The target was a GIY-YIG nuclease family protein from Alphaproteobacteria.

Target sequence: MRTYFVYILASQPHGTLYVGVTNDLLSRVEAHRNGEGSKFTSRYNVGLLVHYELFTDIEQAIQREKSLKRYRRDWKINLIERENPNWQDLYPKLRALPGNASDAPGAGLGPRDKPEDDNG

Starting nanobody sequence: QVQLVESGGGLVQAGGSLRLSCAASGFTFDNYPMAWFRRAPGKEREFVAYIKLGVGFTEYTDSVKGRFTISRDHAKNTVSLQMNSLRPEDTAVYYCAKLFLRRGGAEWYWGQGTRVTVSA

The predicted pose of the binder on its target:
Amino acid sequence: MRTYFVYILASQPHGTLYVGVTNDLLSRVEAHRNGEGSKFTSRYNVGLLVHYELFTDIEQAIQREKSLKRYRRDWKINLIERENPNWQDLYPKLRALPGNASDAPGAGLGPRDKPEDDNG
Amino acid sequence: QVQLVESGGGLVQAGGSLRLSCAASGFTFDNYPMAWFRRAPGKEREFVAYIKLGVGFTEYTDSVKGRFTISRDHAKNTVSLQMNSLRPEDTAVYYCAKLFLRRGGAEWYWGQGTRVTVSA
Repeated sequence: MRTYFVYILASQPHGTLYVGVTNDLLSRVEAHRNGEGSKFTSRYNVGLLVHYELFTDIEQAIQREKSLKRYRRDWKINLIERENPNWQDLYPKLRALPGNASDAPGAGLGPRDKPEDDNG
Repeated sequence: QVQLVESGGGLVQAGGSLRLSCAASGFTFDNYPMAWFRRAPGKEREFVAYIKLGVGFTEYTDSVKGRFTISRDHAKNTVSLQMNSLRPEDTAVYYCAKLFLRRGGAEWYWGQGTRVTVSA
């Protein structure tokens, strides 16, 4: 079963926000953090993973990502703070979990058969 | 070795309640994303609920929202699903699942499942 993620990156708490969708959350967030994800996230230092949502249907994930991109800024902030009131960066914990963060050559850094991050 | 053992299934009348448990071993439990999925007869396996790393945030599929509650018990190393106001359409085999986040994508590791039958 394939899993898809709609995620929000931030430059800092209440900072610049970026909404993306991917089937490879760890690799995609790492690319953004390294300045390799998009011109927008590189330009504004947007790399803190502050929110993610899981989907097993790519059409639902794409529709959610489009919906979140149209959210007003205060609605995005409310969404983040509902579960992450302190704006913790979720990426280091996810990467550190046992069985995660396998180093597969080239994985998750290129285009997929389905859209991944099309707003940056 | 990751092991997930579900229990608590059975036959119940509509409107009744059941509590499913998942005994987890072979990994660090505390901050790992965990989920319940179900497969109804003749249907594909579908997402039911998950609990996120960190603050313990939970999400539910729409059809169970308000009726089902996912929780972790760190002392017992278990994930539970409290199912209230059961309906015949909740009849399925329920699977506890652990998410592995890898470069290249996410994977779900499944238990054997526990059967829930809700009679009219």

The structures and binding effects described here are model predictions, and experiments might show something different.

The first candidate changed the binder's K to R at position 52, F to Y at 57 and G to R at 104, and was predicted to weaken binding. K52 had formed a salt bridge with target E83, F57 had rested against target R82 and E83, and the G104 backbone had hydrogen-bonded to target D24. The candidate could not be placed reliably, so its new contacts were unknown.

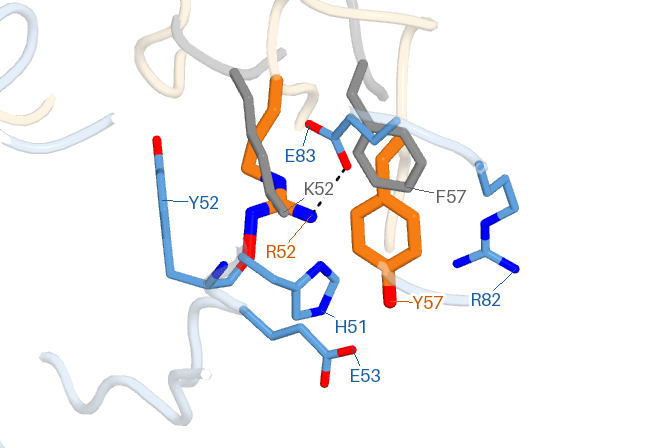
Mutations K to R at 52 and F to Y at 57 near target Y52, R82 and E83, with old side chains gray, new ones orange and target residues blue. Each close-up shows one of several predicted models, with close polar atoms joined by dashes; the discussion ignores those that don't recur across predictions.

Combining F to Y at position 57, R to L at 102 and G to R at 105 was predicted to weaken binding greatly. Leucine cannot make the side-chain hydrogen bond that R102 had given to the backbone of target G99, though an uncertain pose left the cause open.

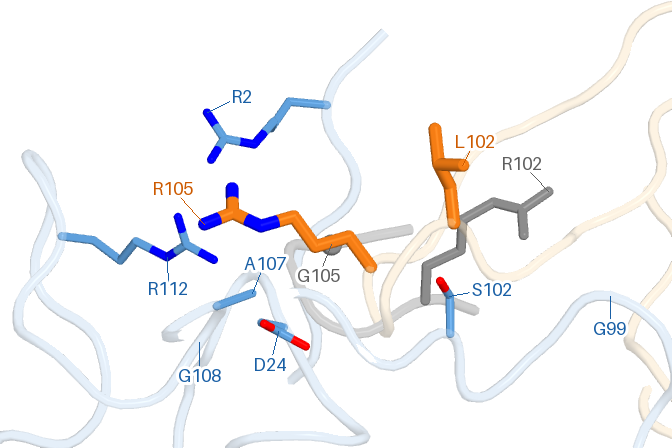
Mutations R to L at 102 and G to R at 105, overlaid on the earlier pose near target D24 and G99.

Weaker binding was also predicted for Y to L at position 50, V to K at 55 and G to H at 105. Y50 had hydrogen-bonded to the backbone of target L54, and leucine lacks the necessary hydroxyl. No dependable structure emerged to check that explanation.

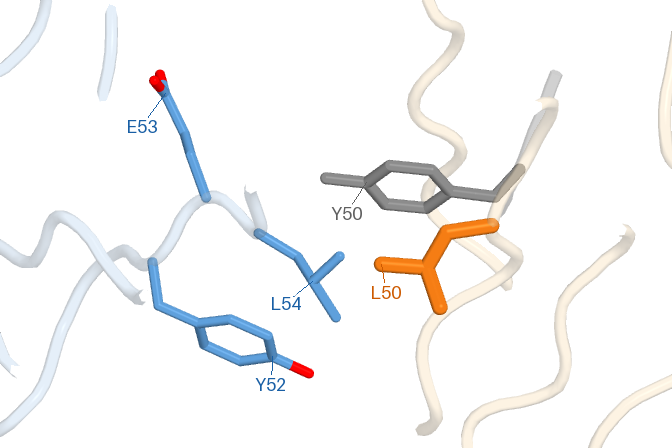
Mutation Y to L at 50 beside target Y52, E53 and L54.

Another candidate joined K to R at position 52 and F to Y at 57 with F to W at 100, and was predicted to weaken binding. F100 had only grazed target N100. The pose was again unresolved, and the mutations could not be judged separately.

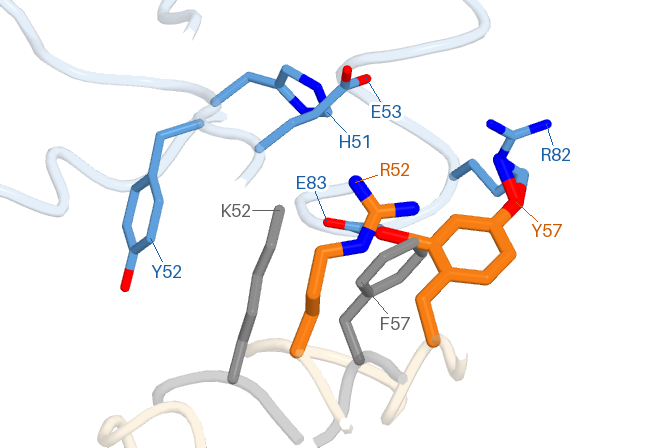
Mutations K to R at 52 and F to Y at 57 near target Y52 and E83.

Predicted binding weakened sharply with F to R at position 57, L to E at 99 and L to Q at 101. Both leucines had lain against target F5, with L101 also reaching target L26 and L94. Polar replacements probably suited this hydrophobic patch poorly, although their placement was uncertain.

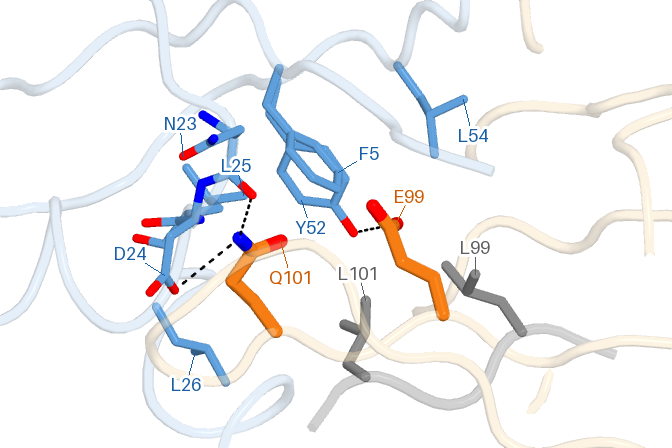
Mutations L to Q at 101 and L to E at 99 near target F5 and L26.

On its own, L to F at position 101 was predicted to strengthen binding, and this candidate replaced the start as the working design. The CDR3 residue kept target F5 and L94, gained target L25 and Y52, and gave up target L26 and a backbone hydrogen bond to target N100. An aromatic ring plausibly filled the patch better. As the pose shifted, binder Y32 also hydrogen-bonded to the backbone of target K93.

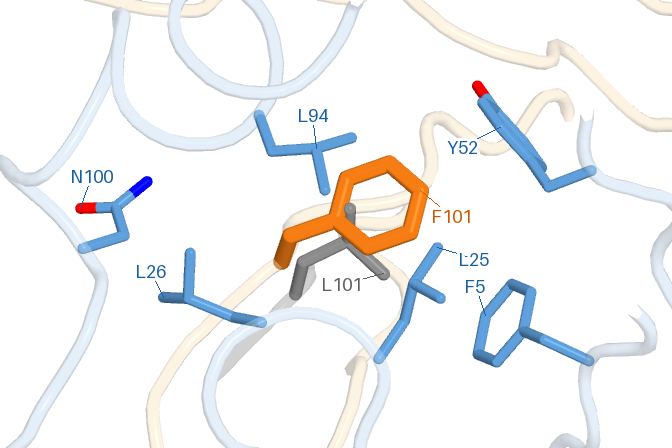
Mutation L to F at 101 among target F5, L25, Y52 and L94.

Together, P to G at position 33, Y to F at 50 and F to L at 57 were predicted to weaken binding. G33 lost proline's contact with target L54, while F50 still touched that residue but no longer bonded to its backbone. L57 retained target E83 but lost target H51 and L79. Any of these losses could have mattered.

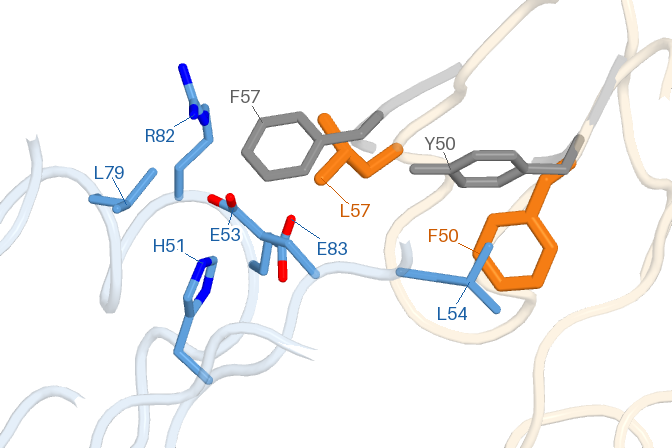
Mutations F to L at 57 and Y to F at 50 near target L54, L79 and E83.

The candidate with N to D at position 31, G to D at 54 and V to T at 55 was predicted to strengthen binding greatly and became the working design. In CDR2, V55 had hardly reached target E83, whereas threonine, similar in size but bearing a hydroxyl, sat against it and made a hydrogen bond. D31 kept its contact with target K93 and D54 brushed the same lysine, so charge attraction may have helped, even as binder Y32 lost its bond there. No mutation could be credited alone.

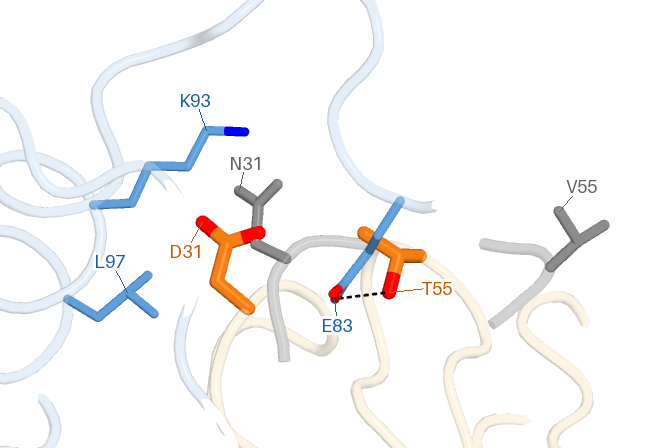
Mutations N to D at 31 and V to T at 55 with target E83 and K93.

Changing G to N at position 105 was predicted to weaken binding. Like glycine, asparagine only skimmed target N23 and D24, adding a faint touch on target R2. Contact with target L26 passed from binder R103 to F101. These contacts did not clearly explain the result.

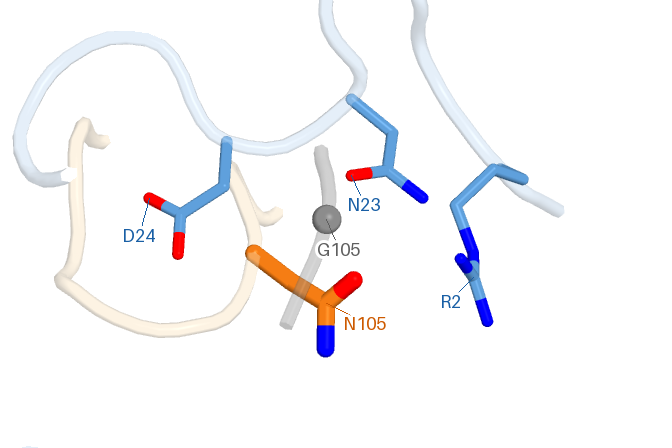
Mutation G to N at 105 near target R2, N23 and D24.

Predicted binding stayed about the same with F to K at position 57, which was not carried forward. Both side chains leaned on target E83, suggesting that a ring was dispensable here and a positive charge brought no net benefit.

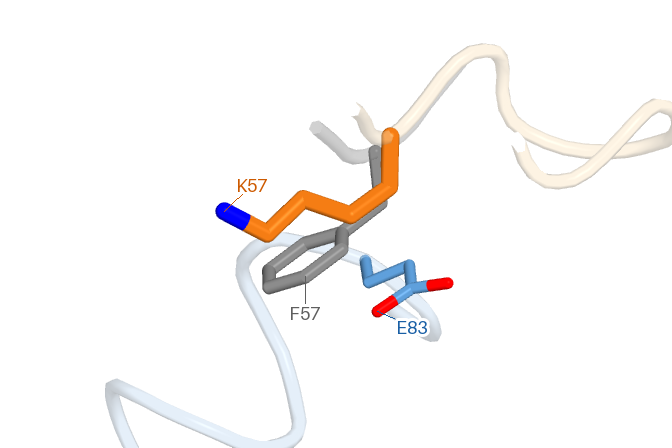
Mutation F to K at 57 beside target E83.

The mutation L to Y at position 99 was predicted to weaken binding. Tyrosine kept target F5 and added target T3, but binder A106 slid from F5 to T3 and binder R103 left target L26. The larger side chain may have displaced the surrounding loop.

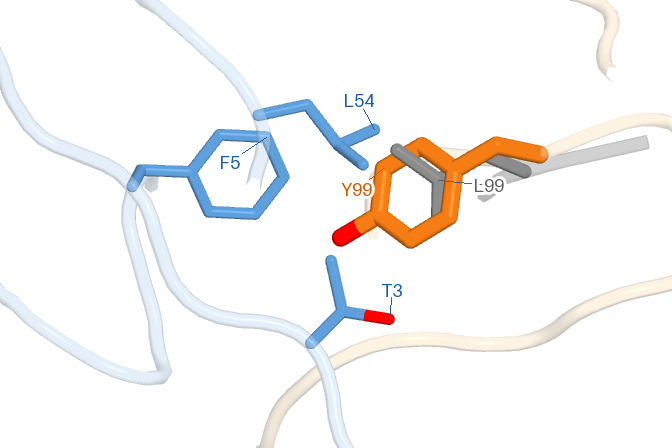
Mutation L to Y at 99 near target T3 and F5.

Made alone, K to R at position 52 was predicted to weaken binding severely. Arginine still touched target Y52 but lost lysine's hydrogen bond to that backbone and its salt bridge with target E83. Binder T55 also came away from E83. Since the charge was unchanged, the site probably favored lysine's compact amino group over the broad guanidinium.

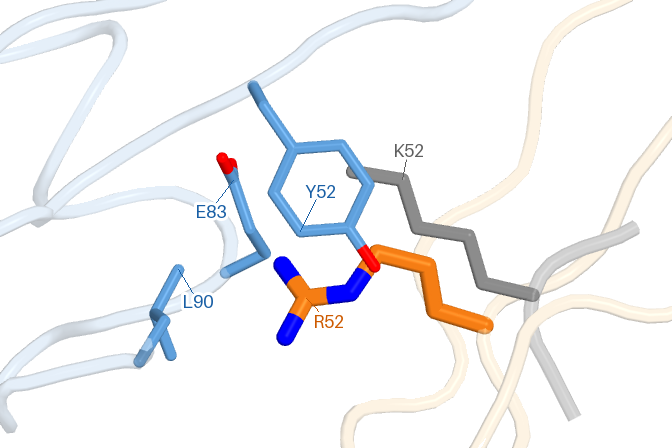
Mutation K to R at 52 with target Y52, E83 and L90.

Swapping F to V at position 100 left predicted binding essentially unchanged, and the working design stood. F100 had no persistent target contact, and valine only grazed target P98 and N100. Although other contacts rearranged, this side chain appeared peripheral.

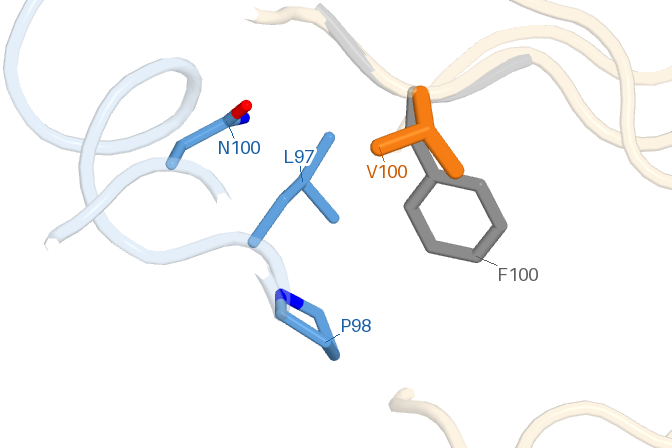
Mutation F to V at 100 near target P98 and N100, with the old binder overlaid on the new pose.

Much weaker binding was predicted for Y to F at position 50, F to W at 101 and G to F at 104. Tryptophan extended the hydrophobic contacts to target L26 and L97. However, F50 lost the hydrogen bond to target L54, and F104 traded glycine's backbone bond to target D24 for contact with target A104. The lost bonds may have outweighed the added packing, or the extra bulk may have fitted poorly.

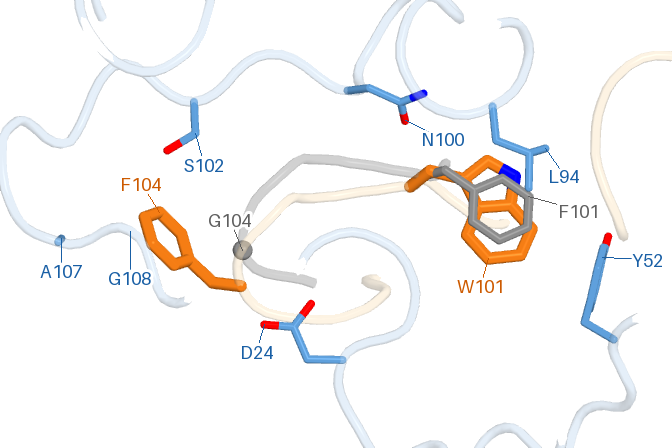
Mutations F to W at 101 and G to F at 104 near target D24, Y52 and L94, with the old binder overlaid on the new pose.

A candidate carrying D to F at position 31, T to H at 55 and R to D at 102 was predicted to weaken binding greatly. F31 added target L97 but removed the negative charge beside target K93, and H55 lost threonine's hydrogen bond to target E83. Position 102 made only glancing contacts before and after. Giving up the polar pairings was a plausible cause, though binder F101 also left target Y52.

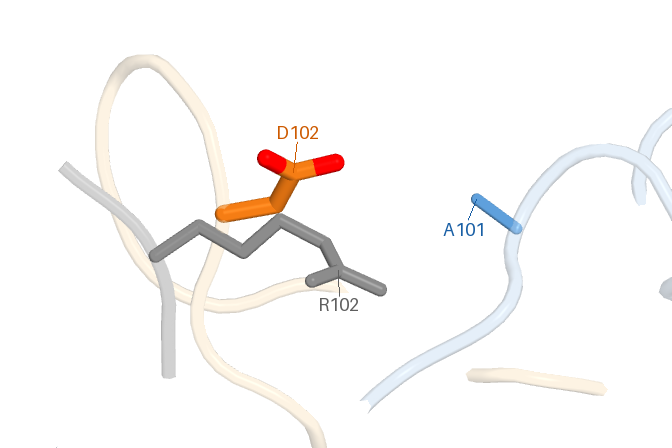
Mutation R to D at 102 near target A101, with the old binder overlaid on the new pose.

With A to S at position 106, predicted binding held level, so alanine stayed. Either small side chain fitted against target F5, and hydrogen bonds gained elsewhere, to target K93 and N100, brought no evident advantage.

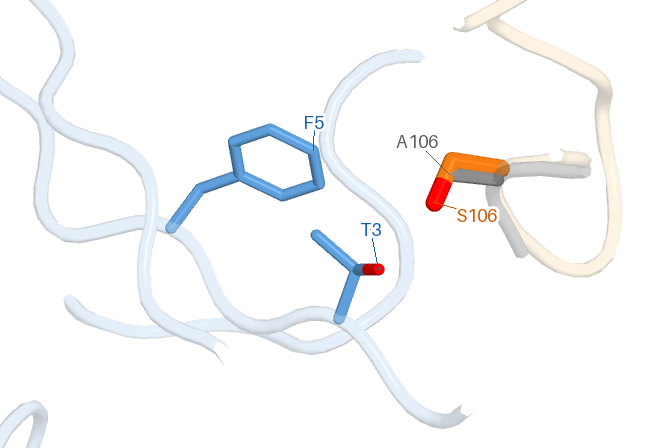
Mutation A to S at 106 beside target T3 and F5.

Combining Y to W at position 32, F to Y at 57 and F to N at 100 was predicted to strengthen binding, and all were kept. In CDR1, W32 gave up tyrosine's hydrogen bond to the backbone of target L94 but still lay against target L94 and L97 and added target Y52 and K93. Y57 stayed against target E83, and binder N100 made no lasting contact. The broader indole ring was the likeliest contributor, but it was not tested alone, and binder F101 and R103 also gained hydrogen bonds to target N100.

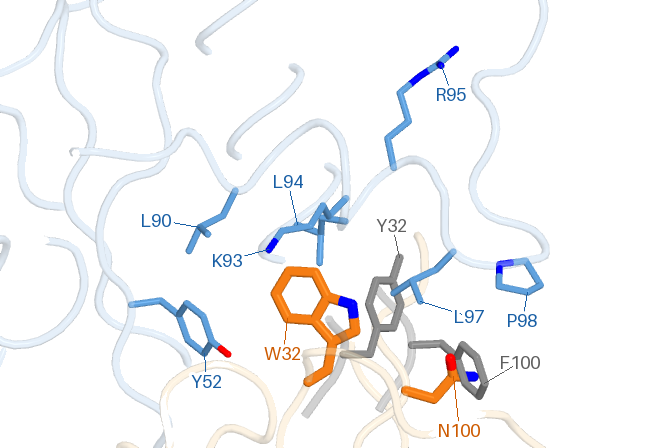
Mutations Y to W at 32 and F to N at 100 with target Y52, K93, L94 and L97.

This candidate was the best overall, with far stronger predicted binding than the start. It carried the new binder residues D31, W32, D54, T55, Y57, N100 and F101.

Final sequence: QVQLVESGGGLVQAGGSLRLSCAASGFTFDDWPMAWFRRAPGKEREFVAYIKLDTGYTEYTDSVKGRFTISRDHAKNTVSLQMNSLRPEDTAVYYCAKLNFRRGGAEWYWGQGTRVTVSA

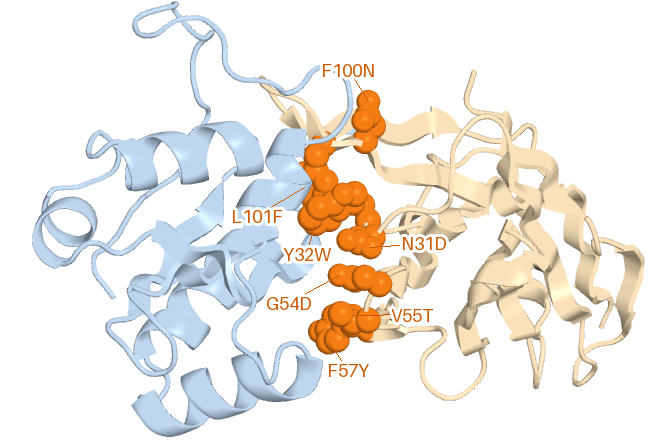
The whole final complex, with the target pale blue, the binder pale orange and side chains that differ from the start as orange spheres.

The predictions favored a binder that covered the target's hydrophobic F5, L25, Y52, L94 and L97, using aromatic W32 and F101 with the smaller L99 beside them. They also favored precise polar partners: binder K52 and T55 for target E83, D31 for target K93, the Y50 hydroxyl for the backbone of target L54, and the G104 backbone for target D24. Binder R103, salt-bridged to target E30, and W108, hydrogen-bonded to target T3, belonged to the interface but were never varied.

Binder positions 57, 100 and 106 tolerated some change. The clearest things to avoid were arginine at 52, tyrosine at 99 and asparagine at 105, each predicted to weaken binding on its own. Polar residues at 99 and 101, bulk at 104 and removal of the hydroxyl at 50 or 55 also looked unfavorable, though that evidence came only from combined mutations.